Client: The target is the hemin receptor from Dyadobacter: MTDSKILIIKNSWFHIINNTENAGEYFYQVLFQLDPSLKPMFKTNTEEQSKKLVMMLSYVISKLNVLDQIMPQIEGLAQRHTKYGVSPDHYQIVGQALIQMLEYKLEKHWNEEIKAAWLEVYTILSGAMIQSTSEVYNV

My starting nanobody, numbered sequentially, is: EVQLVESGGGLVQAGGSLRLSCVASGIPVEEMILAWYRQPPGNERDWVATIFQGLILYADSVKGRFTVSRDNAKNTLYLQMNSLEPEDTATYYCWDQLDDIWGQGTLVTVSS

Structure prediction before any mutation:
Amino acid sequence: MTDSKILIIKNSWFHIINNTENAGEYFYQVLFQLDPSLKPMFKTNTEEQSKKLVMMLSYVISKLNVLDQIMPQIEGLAQRHTKYGVSPDHYQIVGQALIQMLEYKLEKHWNEEIKAAWLEVYTILSGAMIQSTSEVYNV
Amino acid sequence: EVQLVESGGGLVQAGGSLRLSCVASGIPVEEMILAWYRQPPGNERDWVATIFQGLILYADSVKGRFTVSRDNAKNTLYLQMNSLEPEDTATYYCWDQLDDIWGQGTLVTVSS
Repeated sequence: MTDSKILIIKNSWFHIINNTENAGEYFYQVLFQLDPSLKPMFKTNTEEQSKKLVMMLSYVISKLNVLDQIMPQIEGLAQRHTKYGVSPDHYQIVGQALIQMLEYKLEKHWNEEIKAAWLEVYTILSGAMIQSTSEVYNV
Repeated sequence: EVQLVESGGGLVQAGGSLRLSCVASGIPVEEMILAWYRQPPGNERDWVATIFQGLILYADSVKGRFTVSRDNAKNTLYLQMNSLEPEDTATYYCWDQLDDIWGQGTLVTVSS
């Protein structure tokens, strides 16, 4: 990833967490609209799940320039997700929900450059998480 | 290895205040996503607040009454609880989200 894309992601995320509320709650609302079968995989406390998501995204974004240093934490997260029944196919739907949440929260600031940067980072992260869970499941 | 130890719980009257501490070892607290949870008697753990660097998120039930802070030199997370109510009675835990590590908890009892 380029420094310019990293800055785009950091600035757009900072805008969301500093100027809007309930980004994580909106993400899960969209996620369950896209695939209602995912809903039973989560506990009923969506407030908690939403805040965990926001904090994990904030952590990953803070480390975008050193992603290789946090791969063990990303792999650990992916392995814990297998306890909830998350499969590789679910990451496509998760990506769609993420992009829709970003578009909604950024409103008129949303553009194709921001979308492309977020899709790039999501592809890197989901690819690493899928590879990590595939090794656990297949071994 | 990460370890978390809570302290500062006790008995307090409604309307009172209490400060809890969570001392971390193994990793600097400024590198952690740290959360406070509470488990009321006979109930499941409820999320209270989470901090990562400059971002702090609170559950609606405690917003405005509870404040999270860190002391990096002491590697300690704090929970300042004000305007306590009997429904705040619980065992309070700190949680390391990245490593999925829990402390053993500290009991807070709020009498009416």

Consultant: All structures and outcomes here are computed, with each swap's effect inferred from a model rather than measured.

Client: Is I56V/Y58I predicted to make the binder stick better?

Consultant: No, predicted binding is worse, so the starting design remains the template, our best so far. In CDR2, V56 grazes target M55 as I56 does, while I58 loses Y58's faint touch on target E47. Binder L98 also loses its backbone hydrogen bond to target R80, so these peripheral positions may matter indirectly.

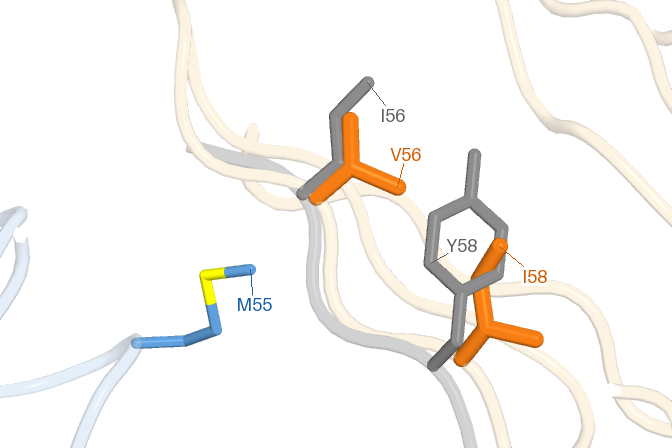
I56V/Y58I near target M55, with old side chains gray, new ones orange and target residues blue. Each close-up shows one of several predicted models, with close polar atoms joined by dashes; the text goes by what most predictions agree on, which may be fewer bonds.

Client: Going by predicted binding, is Y58H/D100L worth synthesizing?

Consultant: No, it is expected to bind far worse. In the template, Y58 brushes target E47 and D100, in CDR3, rests against target R80. Leucine gives up a negative charge beside that arginine, but the model cannot place this variant reliably, and either swap could be responsible.

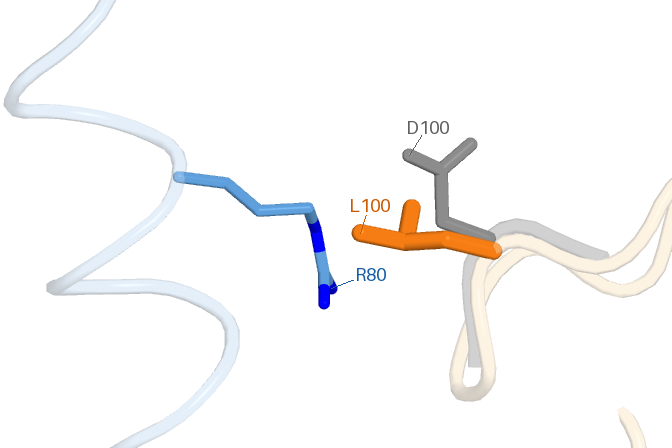
D100L laid onto the template's pose, beside target R80.

Client: Should I expect Q97W/D100E to leave binding intact, or change it?

Consultant: Expect a large change for the worse, with no dependable pose. Q97, in CDR3, lies against target K52 and hydrogen-bonds to its backbone. Tryptophan may be too bulky to do the same, though E100, which keeps its charge but is longer, could also contribute.

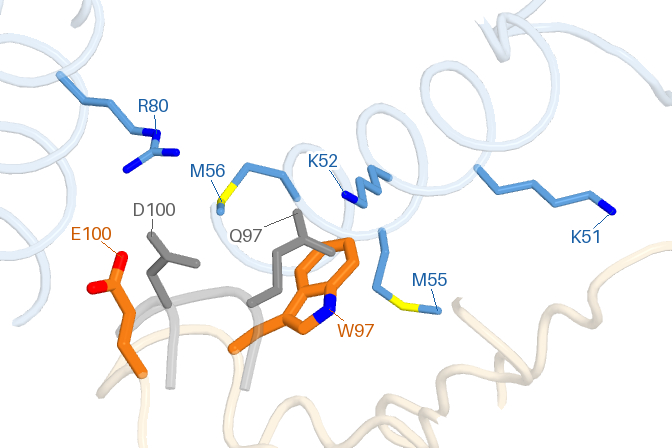
Q97W/D100E with target K51, K52, M55, M56 and R80.

Client: Is binding preserved in L98F/D99S?

Consultant: No, it is predicted to fall sharply, and the pose becomes uncertain. In CDR3, L98 nestles against target M56 and Y59, while D99 only skims target R80. A rigid ring may fit poorly in the leucine's place, but the loss of D99's charge could matter too.

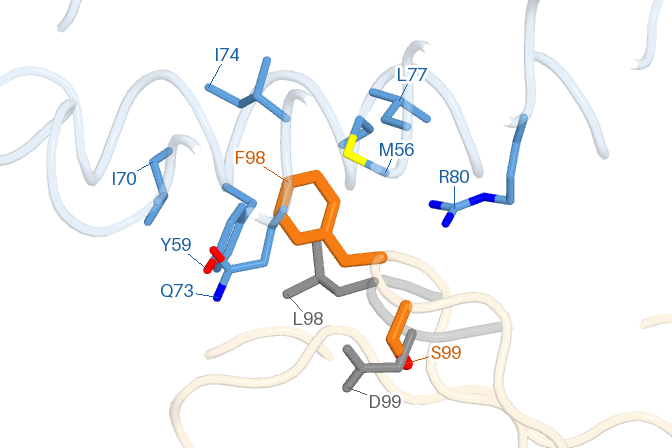
L98F/D99S among target residues including M56, Y59, Q73 and R80.

Client: Does L55Y/L57F improve the binder's modelled grip?

Consultant: No, predicted binding stays roughly where it is, and the template stands. In CDR2, Y55 keeps the leucine's contact with target M55 and adds I17 and S58. F57 covers target K51, V54 and M55, just as L57 does, and binder F52 now reaches M55 too. The patch seems to accept rings, but the extra contact brings no clear gain.

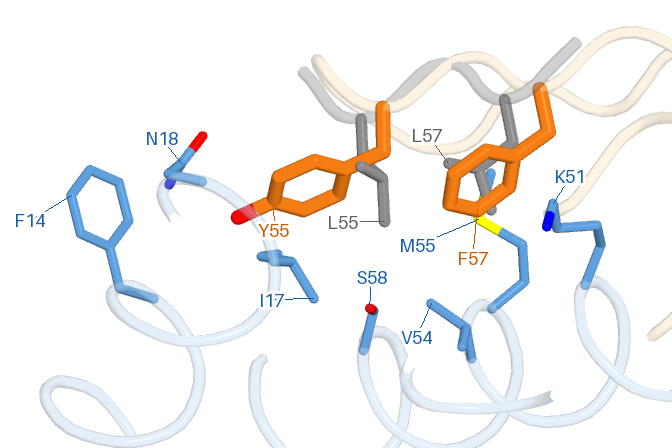
L55Y/L57F with target residues including I17, K51, V54, M55 and S58.

Client: Would W95Y/D100Q be worth making?

Consultant: No, it is predicted to bind much more weakly, and no convincing pose emerges. W95, in CDR3, leans on target K52, and tyrosine offers a smaller face to that lysine's long chain. Q100 also removes the charge beside target R80, so the causes cannot be separated.

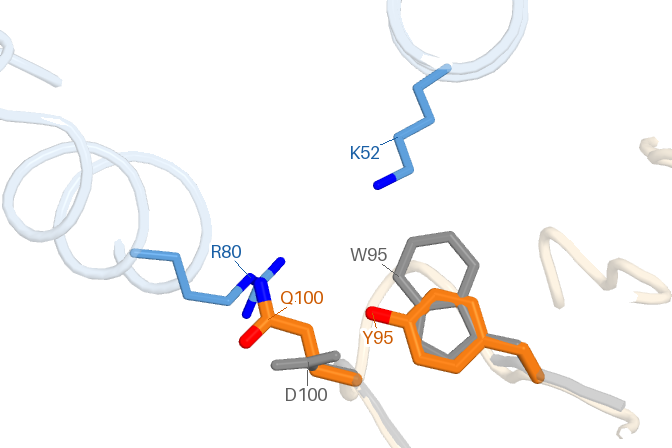
W95Y/D100Q laid onto the template's pose, with target K52 and R80.

Client: Will F52Y/L57F leave binding intact, or change it?

Consultant: Change it for the better, the model predicts, making this the new template. F52, in CDR2, sits against target S58, Y59 and S62. Tyrosine keeps the ring on S58 and Y59, reaches M55, and uses its hydroxyl to hydrogen-bond with S62. F57 retains the leucine's partners. The new bond is a plausible reason, though neither swap appears alone.

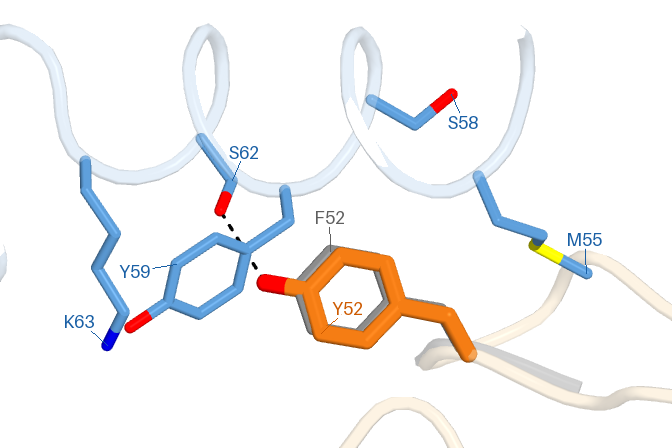
F52Y with target M55, S58, Y59, S62 and K63.

Client: Does binding survive G54D/F57K?

Consultant: No, the model expects a steep drop and finds no reliable placement. G54, in CDR2, has no lasting target contact, but glycine's flexibility may help the loop turn. K57 would replace the ring covering target K51, V54 and M55 with a positive charge, probably unwelcome beside a lysine and two hydrophobic residues.

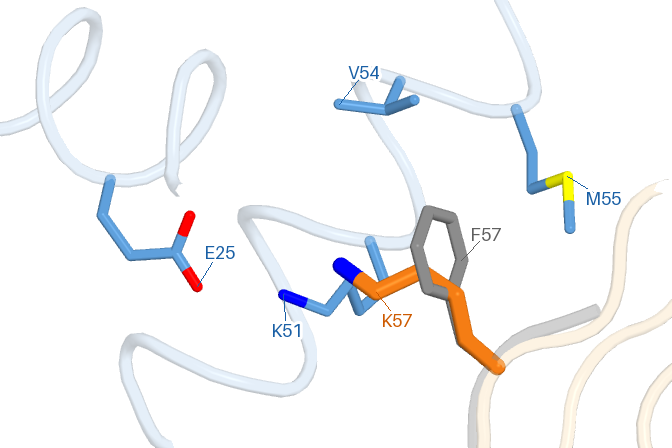
F57K laid onto the template's pose, with target E25, K51, V54 and M55.

Client: Is I33F/L98Y expected to make the binder stick better?

Consultant: No, predicted binding is far worse, without a trustworthy pose. I33, in CDR1, presses on target M55 and Y59, while L98 meets target M56, Y59 and Q73 in this template. Two larger rings might crowd the area around Y59.

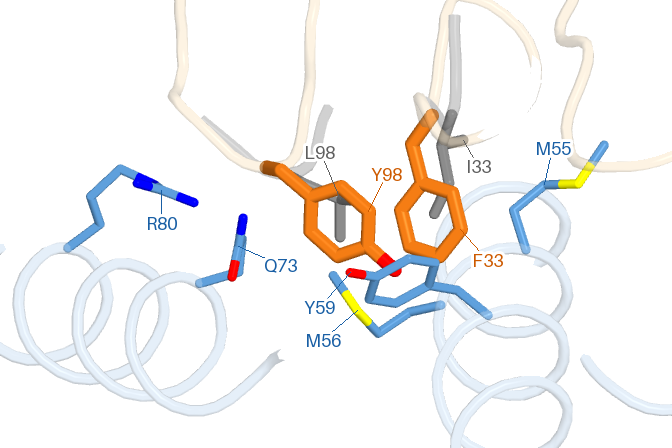
I33F/L98Y laid onto the template's pose, with target M55, M56, Y59, Q73 and R80.

Client: Is T50L/Y52R worth synthesizing?

Consultant: No, it is expected to bind far worse, and its placement is unresolved. T50, in CDR2, touches target M55, where leucine would need more room. Arginine removes the Y52 ring and the hydroxyl that bonds to target S62. Either could upset the fit.

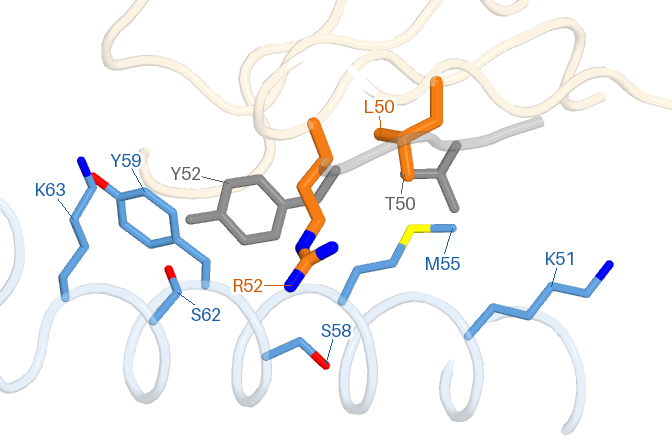
T50L/Y52R with target K51, M55, S58, Y59, S62 and K63.

Client: Should I expect E31V/F57Y to alter binding?

Consultant: Yes, expect it to get much worse. E31, in CDR1, forms a salt bridge with target K63, whereas V31 merely grazes target Y59. Y57 keeps the contacts with target K51, V54 and M55, and binder L55 gains target I17. The lost charge pair is the visible suspect, but the added hydroxyl at 57 may also cost something.

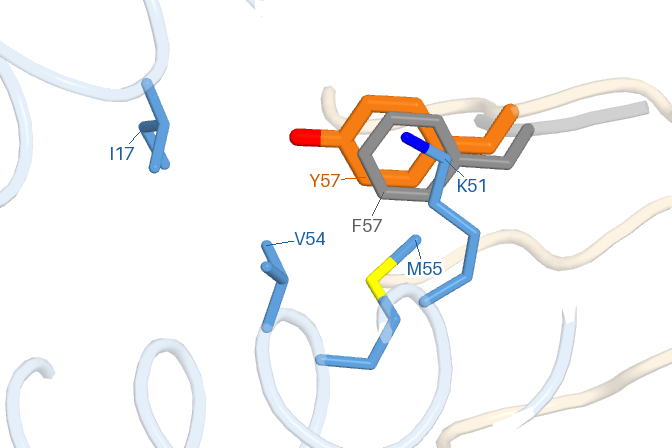
F57Y with target I17, K51, V54 and M55.

Client: Is binding preserved in I27V/D100Y?

Consultant: Yes, essentially preserved in the prediction, so the template stays. Neither residue at 27, in CDR1, holds a contact with the target. Y100 lies against target R80 as the aspartate does, and aromatic rings often pair well with arginine. A negative charge at 100 therefore looks dispensable.

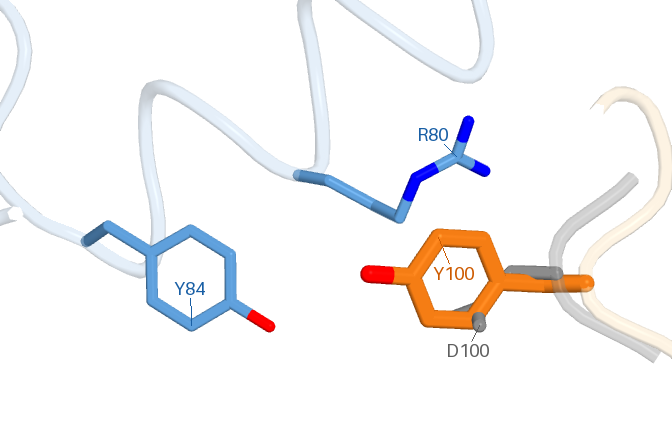
D100Y with target R80 and Y84.

Client: Is I33W/F57W predicted to tighten binding?

Consultant: No, modelled binding is far weaker, and the complex is too uncertain to read. I33 and F57 both touch target M55, with I33 also on Y59 and F57 on K51 and V54. Two tryptophans may be more than that surface can accommodate.

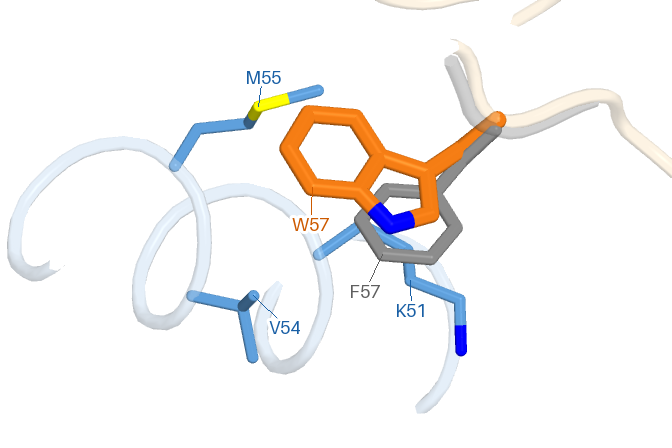
F57W laid onto the template's pose, with target K51, V54 and M55.

Client: Is L55I/L98I worth making, judging by its predicted binding?

Consultant: Yes, likely worth it: predicted binding improves, and it becomes the template. I55 keeps target M55 and adds I17. I98 loses target M56 but retains Y59, Q73 and the backbone hydrogen bond to R80. Binder Q97 gains contact with target L77 and its own backbone bond to R80. Branching nearer the backbone may seat the loops better without adding bulk, though the credit belongs to the pair.

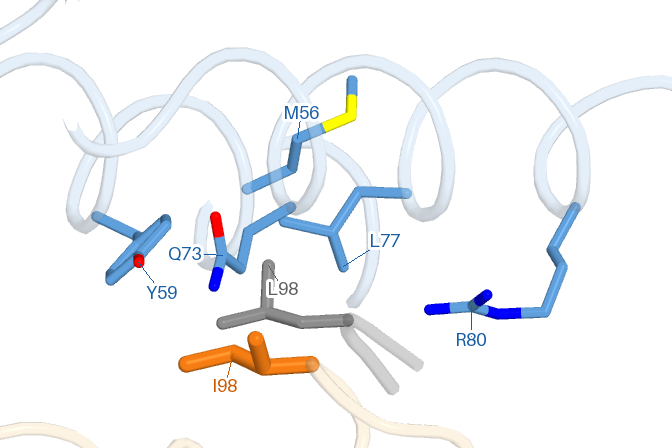
L98I with target M56, Y59, Q73, L77 and R80.

Client: Will I98S/D100A leave binding intact, or change it?

Consultant: Change it greatly for the worse, by prediction, leaving no credible pose. Serine would surrender much of I98's surface against target Y59 and Q73, and alanine offers target R80 less than D100 does. Together they may leave CDR3 too little to hold on with.

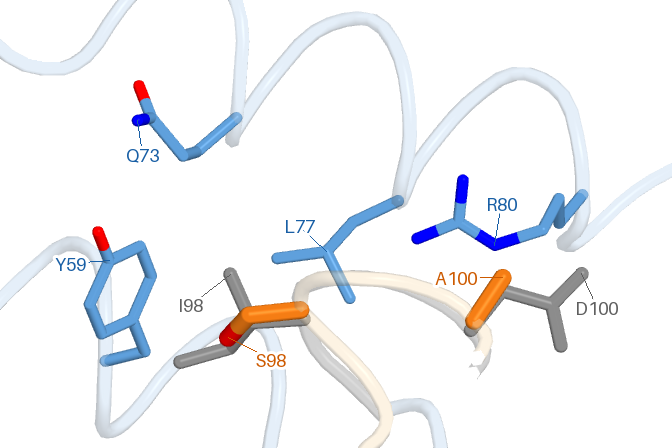
I98S/D100A laid onto the template's pose, with target Y59, Q73, L77 and R80.

Client: Is binding preserved with I33S/D100S?

Consultant: No, it is predicted to be greatly reduced, with no settled pose. A small polar serine is a poor stand-in for I33 against target M55 and Y59, although shortening D100 beside target R80 may contribute.

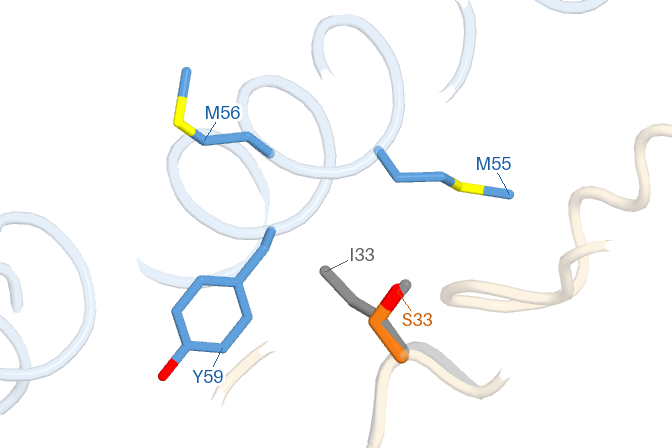
I33S laid onto the template's pose, with target M55, M56 and Y59.

Client: Which design comes out best?

Consultant: The one carrying F52Y/L55I/L57F/L98I, predicted to bind far better than the start, with a confidently modelled interface: EVQLVESGGGLVQAGGSLRLSCVASGIPVEEMILAWYRQPPGNERDWVATIYQGIIFYADSVKGRFTVSRDNAKNTLYLQMNSLEPEDTATYYCWDQIDDIWGQGTLVTVSS

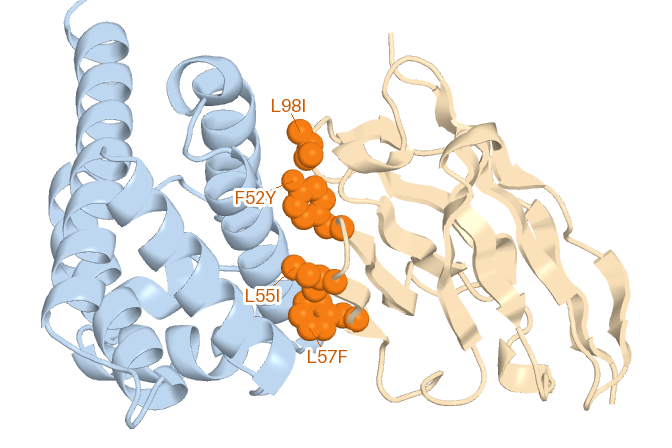
The whole final complex, target pale blue and binder pale orange, with side chains that differ from the start as orange spheres.

Client: What does this target want from a binder?

Consultant: The predictions favor close hydrophobic cover of its helical face around M55, which binder I33, T50, Y52, I55 and F57 all touch. They favor isoleucine at 33 and 55, phenylalanine at 57, and a tyrosine at 52 that hydrogen-bonds to target S62.

In CDR3, they favor W95 and Q97 against target K52, isoleucine at 98 against Y59 and Q73, and backbone bonds from 97 and 98 to R80. Position 100 accepts aspartate or tyrosine. Framework Y37 and W47, never varied, both meet target E48, with W47 also on E47 and K51. Keeping E31 looks prudent, although its salt bridge is absent from the final model.

The predictions argue against large rings or serine at 33 and 98, tryptophan at 97, positive charges at 52 and 57, and tyrosine or tryptophan at 57. Each comes from paired swaps, so these are cautions about combinations rather than verdicts on single residues.